The target is diaminobutyrate acetyltransferase from Bacillaceae, an enzyme in the pathway that makes the protective solute ectoine. The site combines a strand near its N-terminus with a neighbouring helix and nearby loops.

Target sequence: MTTSTDATLLFRAPTKEDGKHVWNLIKNTGVLDVNSSYSYLLWCHHYQDTSAVAYEGDQLVGFVSAFLLPKKPETLFVWQIATHPSQQGKGIATSLIQHLLTRPFCQPIVHVEATISPDNKASFRLFEKLAETLHTSIHHEPLFGKELFPDSHEDEDLYRVGPISQKELKNQEETR

The starting design, a 66-residue minibinder: MEYRLVAKDKDGRVILRIEIEEITKASLRALREMADRQGKRIDSILAFKRRNGKDWELIKETKAEQ

This is the structural model for those sequences.
């Protein structure tokens, strides 16, 4: 019998020790591009401040990889986001991004971006929900047309959620 | 320095936990919204601190007001 605290969700920054679990989660979704296992080690090690993991006990059940745009450091670009099927209906993907936005490194962020293909309804709905949660808007524009890919690939349109006001969110909350 | 926030319901059950480098009003708001997304209501929040790899030390317990 597992204790209830072992079964509760923990959200935190990844470390290199999480990389193998992230690789397995991505592979087992069956729908995301699986990068090399080495790439997940690099990501979990070097992008800790802009990535997050969610665990239920010892099982990784959520992951987001993201980075700040080098020339627009107030923009968080989300590359991959994955949730374990057992967590459907719990809003884990939204919670992962909310957790990221609370970190000191991410406090200056005013936009969250991702590329989403036109037929990826799930990702679009996630980013719509994120905009609603953050009391802001979502916009999109072309970015990576299919002709830029060397293989058969759909367009990847840029979606931008923002502007995000961290100061107004702080002022609305009461604690104690 | 690492912090951990632990949200509990009125029965003392842990709802969820986050680890973060600094506790702010934004992190507390996010914790409540994350609990709401699970259909859970926070009754209390415990804050712990530790330096890399050491044991967690409780630094604060706050009862959520309704």
């Amino acid at each position: 019998m597992t204790t209830s605290t072992d079964a509760t969700l923990l959200f935190r920054a990844p470390t290199k020790e999480d990389g193998k679990h992230v690789w397995n989660l991505i592979k087992n979704t069956g729908v995301l591009d699986v990068n090399s296992s080495y790439s997940y080690l690099l990501w979990c090690h070097h992008y800790q401040d802009t990535s997050a993991v969610a665990y239920e006990g010892d099982q990784l059940v959520g992951f987001v990889s993201a980075f700040l745009l080098p020339k627009k450091p107030e923009t968080l670009f989300v590359w991959q986001i994955a949730t374990h099927p057992s967590q459907q209906g719990k809003g884990i993907a939204t919670s992962l991004i909310q957790h990221l936005l609370t970190r000191p490194f991410c406090q200056p962020i005013v936009h969250v971006e991702a590329t989403i293909s036109p037929d990826n309804k799930a990702s679009f709905r996630l980013f719509e929900k994120l905009a609603e949660t953050l009391h802001t808007s979502i916009h999109h524009e072309p970015l990576f047309g299919k002709e830029l890919f060397p293989d058969s690939h759909e367009d990847e349109d840029l979606y931008r959620v923002g502007p995000i006001s961290q100061k107004e969110l702080k002022n609305q909350e009461e604690t104690r | 320095m690492e912090y951990r926030l632990v949200a509990k319901d009125k029965d003392g059950r842990v709802i969820l936990r986050i680890e973060i480098e600094e506790i702010t009003k934004a992190s507390l708001r996010a914790l409540r919204e994350m609990a709401d997304r699970q259909g859970k209501r926070i009754d209390s929040i415990l804050a712990f601190k530790r330096r890399n790899g050491k044991d967690w030390e409780l630094i604060k317990e706050t009862k959520a007001e309704q």

The binder lays its second strand alongside target residues L9 to R12, and its helix against the target helix spanning T94 to T102. All structures and outcomes here are computed predictions, untested by experiment. Every substitution is in the binder, and each mutant is built on and compared with the working design, the best so far.

## Mutant 1: E19A, E33M, M34L

Strand residue E19 pairs its backbone with target F11 and touches L10 and R12. On the binder helix, E33 hydrogen-bonds to target Q98, and M34 rests against F11 and S95. The predicted outcome is much looser binding. No reliable bound arrangement emerges. Both halves of the interface change at once, so no one substitution can be blamed.

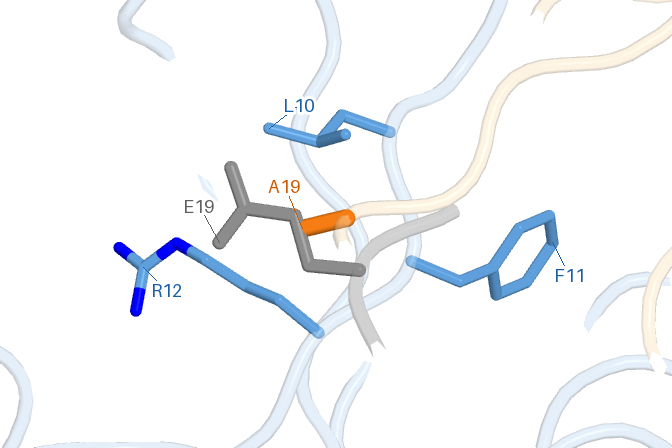
E19A beside target L10, F11 and R12, with the old side chain gray, the new one orange and target residues blue. Each close-up shows one of several predicted models, with close polar atoms joined by dashes; the text goes by what most predictions agree on, which may be fewer bonds.

## Mutant 2: I18L, E21I, K60R

Strand residue I18 touches target F11, loop residue E21 meets target P104 near the like-charged D49, and K60 has no lasting target contact. Carrying these substitutions, the binder is expected to attach far less firmly. L18 still reaches F11, I21 loses P104, and R60 stays off the interface. These modest shifts do not explain so large a drop.

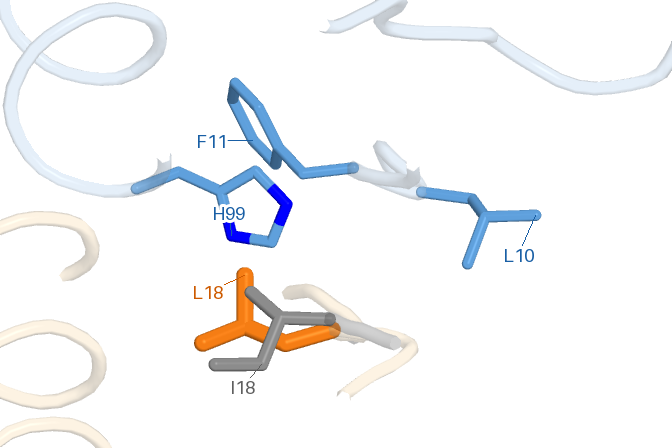
I18L with target L10, F11 and H99.

## Mutant 3: A26P, L28F, M34K

All three lie in the binder helix: A26 grazes target T102 and K170, L28 makes no steady contact, and M34 meets target F11 and S95. This mutant is expected to fall far short of the working design. Its placement on the target is uncertain. Proline may disturb the helix, and lysine puts a charge beside an aromatic ring, but neither is tested alone.

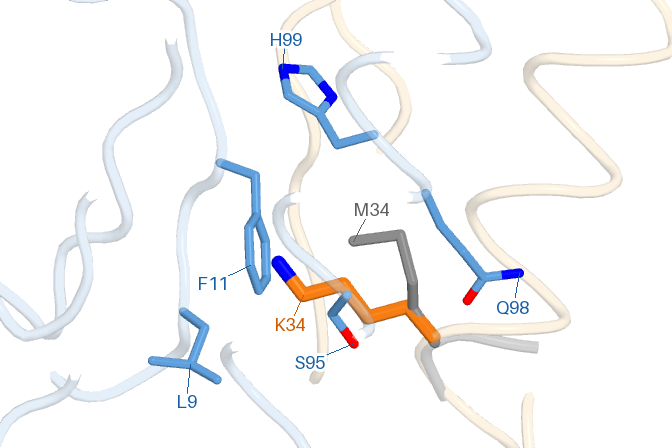
M34K, overlaid on the earlier design's pose, with target L9, F11, S95, Q98 and H99.

## Mutant 4: R37K

R37, on the binder helix, lies against target G91 and T94 and hydrogen-bonds to S95 and Q98. Incorporating R37K is predicted to reduce affinity sharply. The model finds no convincing way to dock the mutant. Lysine keeps the charge, so what matters is probably arginine's reach and its flat guanidinium group, which can donate hydrogen bonds in several directions.

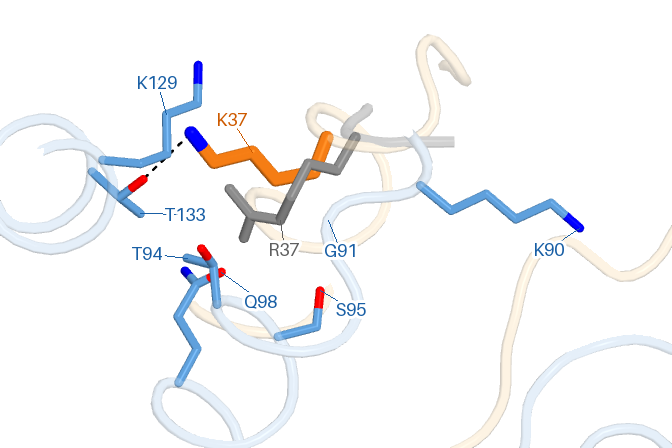
R37K among target K90, G91, T94, S95, Q98, K129 and T133.

## Mutant 5: E19Q

Binder E19 touches target L10 and R12 while pairing with F11. The mutant's predicted affinity is maintained. Q19 keeps the backbone pairing and the R12 contact, binder R4 takes over at L10, and binder E21 leaves target P104. The negative charge appears dispensable, as suits a position held through its backbone. The working design stays unchanged.

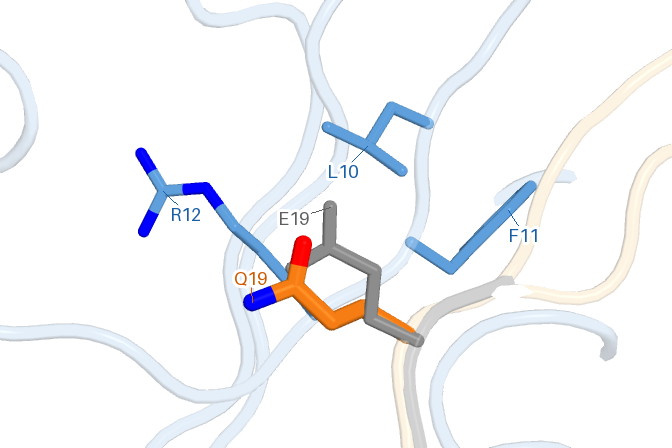
E19Q with target L10, F11 and R12.

## Mutant 6: Q38L

Q38, on the binder helix, only brushes target L9. Following Q38L, the binder is predicted to bind much more strongly. L38 settles against target L9 and K90, and binder M34 gains contact with target H99. Leucine probably suits the nonpolar surface of L9 and the hydrocarbon stem of K90 better than a polar amide does. This mutant becomes the working design.

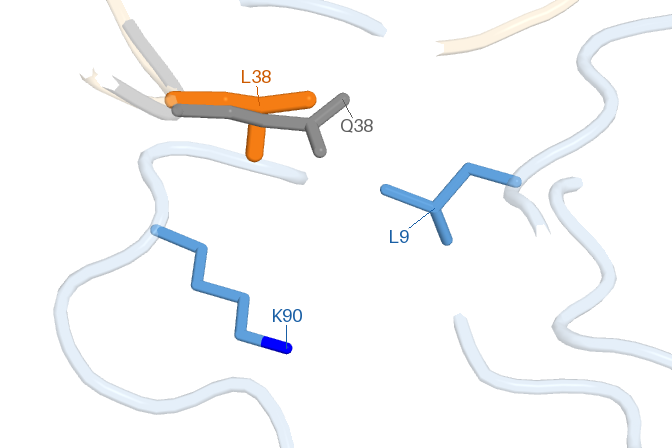
Q38L with target L9 and K90.

## Mutant 7: E33S

Binder E33 hydrogen-bonds to target Q98. The modelled outcome is binding on par with the working design. S33 makes the same link, and binder R37 adds a hydrogen bond to target T133. A small hydroxyl seems to serve Q98 as well as a carboxylate. The substitution is not kept at this point.

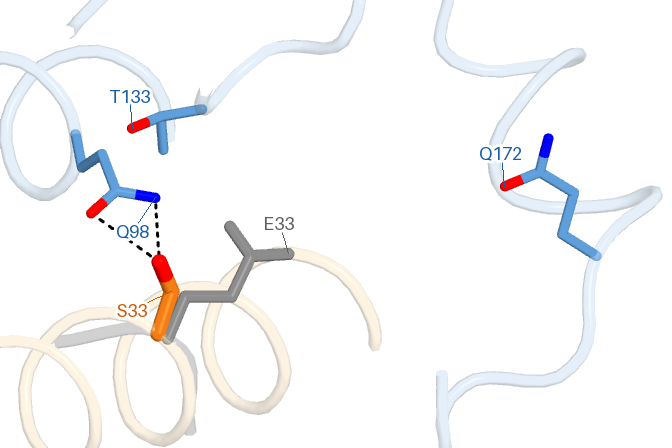
E33S with target Q98, T133 and Q172.

## Mutant 8: R37Y

Binder R37 spans target G91, T94, S95 and Q98. With R37Y, the binder is expected to hold the target far less firmly. Y37 touches G91, T94 and K129 and hydrogen-bonds to T94, but not to S95 or Q98. Binder E33 also loses Q98, and L38 loses L9 and K90. The rigid ring probably unseats this part of the helix, a cost that gains elsewhere, including a salt bridge from binder E21 to target R103, do not repay.

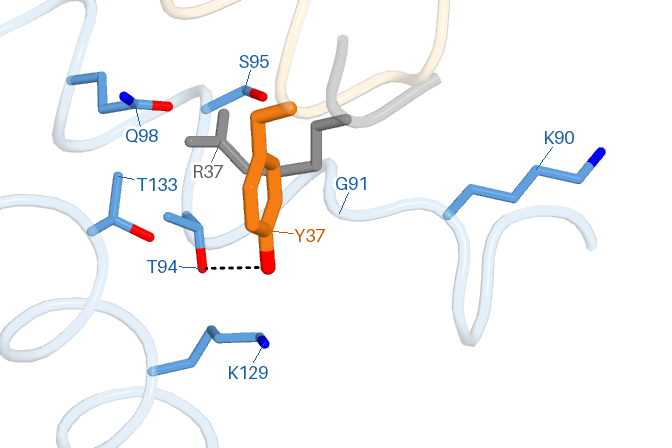
R37Y among target K90, G91, T94, S95, Q98, K129 and T133.

## Mutant 9: A26R

A26, early in the binder helix, lightly touches target T102 and L169. Given A26R, the mutant is expected to roughly equal the working design. R26 hydrogen-bonds to the backbone of target L101 and leans on L169, while binder E21 forms a salt bridge with target R103. At this edge of the site, the new bonds may only offset the cost of ordering a flexible side chain. A26 stays.

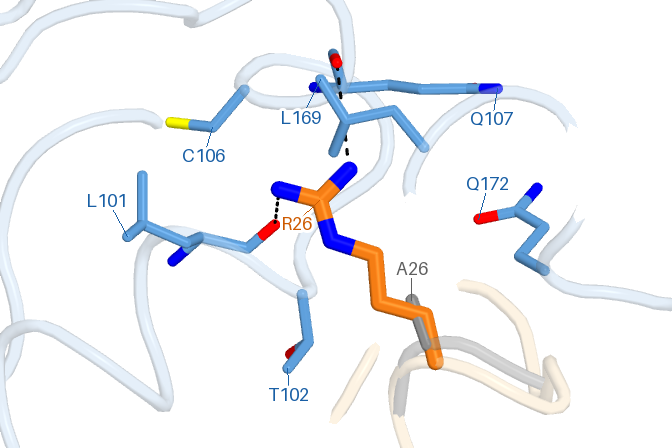
A26R with target L101, T102, C106, Q107, L169 and Q172.

## Mutant 10: E33K

Here the glutamate that bonds to target Q98 gives way to the opposite charge. Incorporating E33K is predicted to lower affinity greatly. K33 merely skims target Q98 and E174. Since serine is tolerated, losing the negative charge is an unlikely cause. The missing hydrogen bond, or a positive charge one helical turn from binder R37, is more plausible.

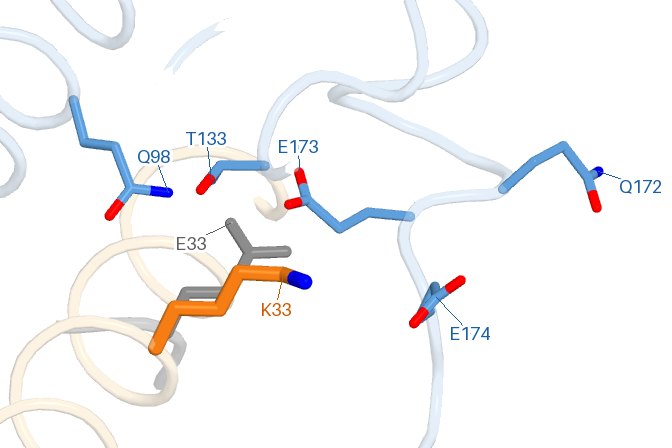
E33K with target Q98, T133, Q172, E173 and E174.

## Mutant 11: I15V, A26R, R41K

Strand residue I15 grazes target L9, A26 grazes target T102 and L169, and loop residue R41 has no stable target contact. The mutant's predicted affinity decreases. V15 and K41 make little or no contact, and R26 again bonds to the target L101 backbone. Binder L16 and E21 gain contacts, but L38 loses target K90. A26R alone is neutral, so the cause probably lies in the other substitutions or the combination.

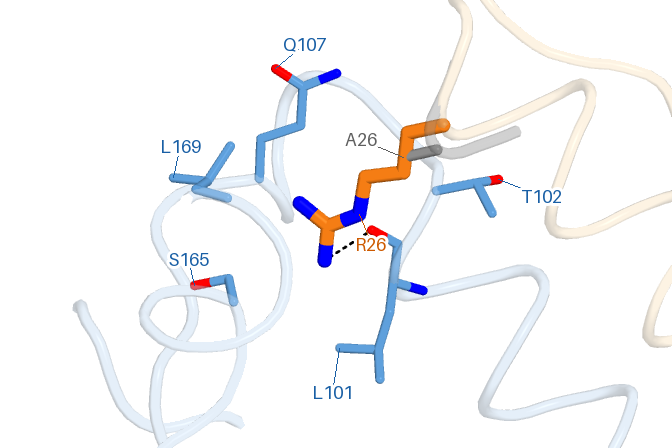
A26R with target L101, T102, Q107, S165 and L169.

## Mutant 12: I18V

I18, on the binder's pairing strand, rests against target F11. Following I18V, predicted binding is about as strong as before. V18 still meets F11, and binder E22 picks up target P104. Valine is also nonpolar and β-branched, which likely preserves both strand and contact. I18 is retained.

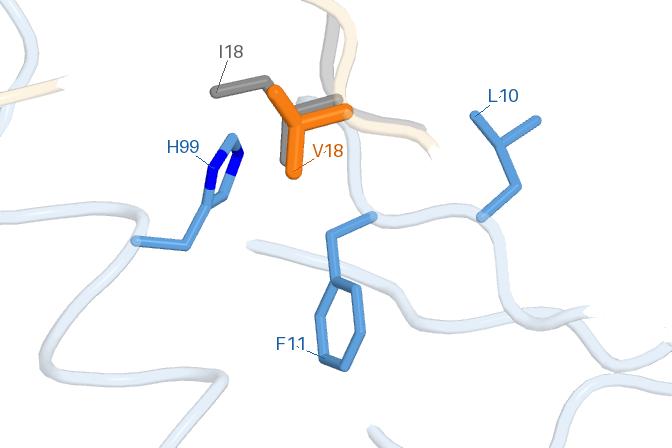
I18V with target L10, F11 and H99.

## Mutant 13: E19S, R32Q, E33R

Binder E19 meets target L10, F11 and R12, R32 makes no regular contact, and E33 bonds to target Q98. The computed outcome is far looser binding. S19 keeps F11 and R12, and Q32 stays clear of the target. R33 trades Q98 for a salt bridge with target E168, while binder R37 loses its bonds to S95 and Q98, and L38 loses K90. The resemblance to E33K makes E33R a suspect, though it is not isolated.

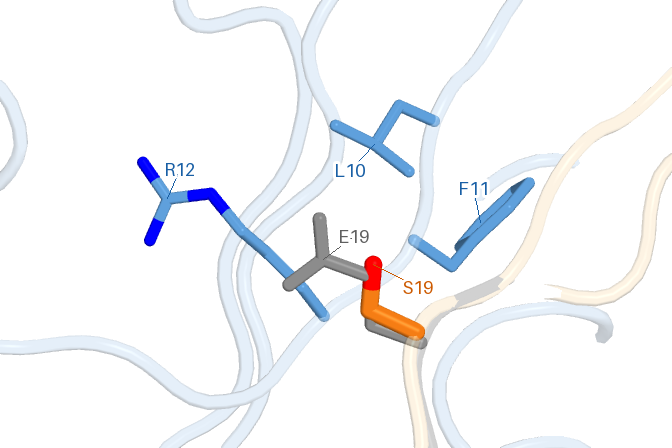
E19S with target L10, F11 and R12.

## Mutant 14: R4Q, I20V, S27R

All three binder residues make only faint contact: strand residue R4 with target L10, strand residue I20 with H99 and T102, and helix residue S27 with T102. Carrying these substitutions, the binder is expected to attach about as firmly. Q4 changes little and V20 withdraws. R27 hydrogen-bonds to target H99 and T102 but sits near the positive R103, and binder R17 loses its bonds to target T8. Gains and losses may cancel, and none of the substitutions is kept.

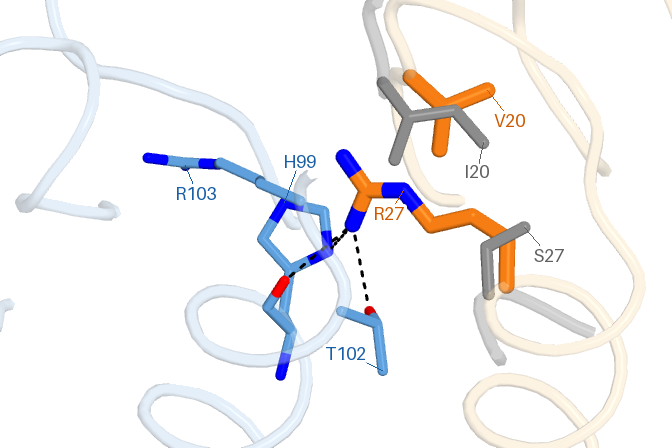
S27R and I20V with target H99, T102 and R103.

## Mutant 15: R37H

Binder R37 supplies hydrogen bonds to target S95 and Q98 and covers G91 and T94. Given R37H, the mutant is expected to bind far below the level of the working design. H37 touches target T94 and bonds to T133 instead, and binder L38 loses target K90. Histidine, like lysine and tyrosine, apparently cannot reproduce arginine's bridge between S95 and Q98.

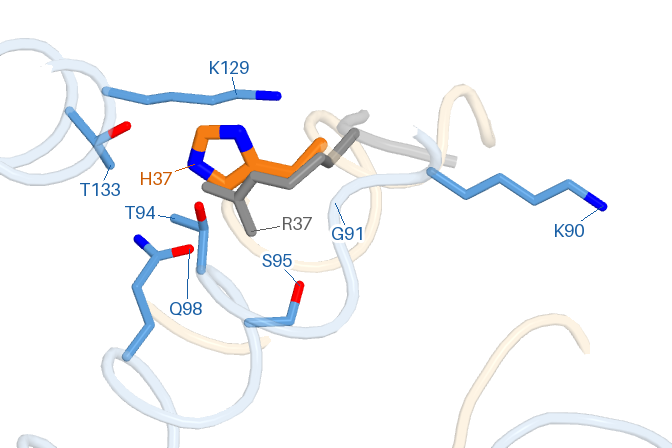
R37H among target K90, G91, T94, S95, Q98, K129 and T133.

## Mutant 16: R17K, A30I, E33S

Strand residue R17 pairs with target L9 and F11, touches L10 and hydrogen-bonds to T8. On the binder helix, A30 touches target Q98 and E33 bonds to it. Incorporating these substitutions is predicted to boost affinity. K17 gives up T8 but keeps the rest, S33 preserves the Q98 bond, and binder M34 loses target H99. I30 now reaches target L101 and T102 as well as Q98. That wider nonpolar contact is a plausible source of the gain, although A30I is never tested alone. All three are carried forward.

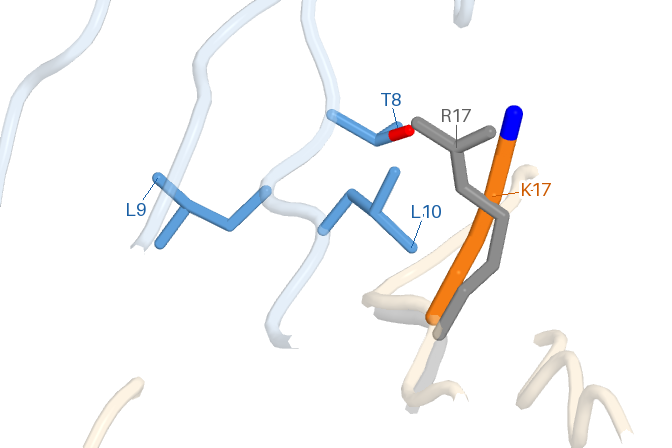
R17K with target T8, L9 and L10.

## The resulting design

The best design overall carries R17K, A30I, E33S and Q38L. Its interface is modelled with confidence, and it is predicted to bind much more strongly than the start.

Final sequence: MEYRLVAKDKDGRVILKIEIEEITKASLRILRSMADRLGKRIDSILAFKRRNGKDWELIKETKAEQ

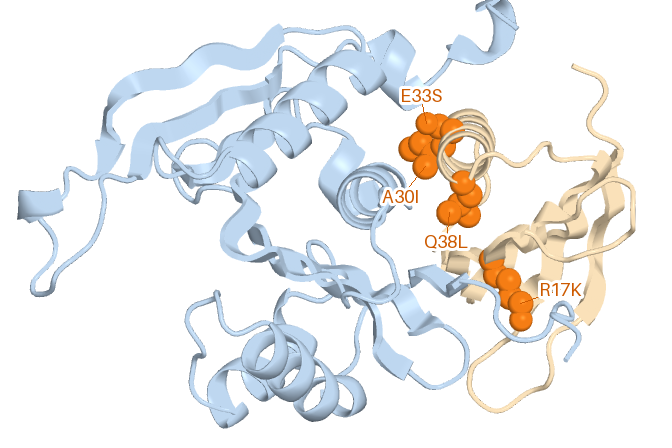
The whole final complex, with the target pale blue, the binder pale orange and side chains that differ from the start as orange spheres.

## What this target wants

The predictions favor a binder strand whose positions 17 and 19 pair through their backbones with target L9 and F11. Side chains here have some freedom: glutamine serves at 19, and either isoleucine or valine at 18 covers target F11.

The binder helix is more demanding. The predictions favor arginine at 37 to bridge target S95 and Q98, leucine at 38 against L9 and K90, and serine or glutamate at 33 to bond with Q98. Isoleucine at 30, against target Q98, L101 and T102, looks useful, though its support comes from a combined mutant. Methionine at 34, beside target F11 and S95, seems safest left alone, but it is only ever replaced alongside other residues.

The predictions argue against lysine, tyrosine or histidine at 37 and a positive charge at 33. Mutants with arginine at 26 or 27 add hydrogen bonds without predicted gain, so nonpolar contact that leaves the existing polar links intact looks the better investment.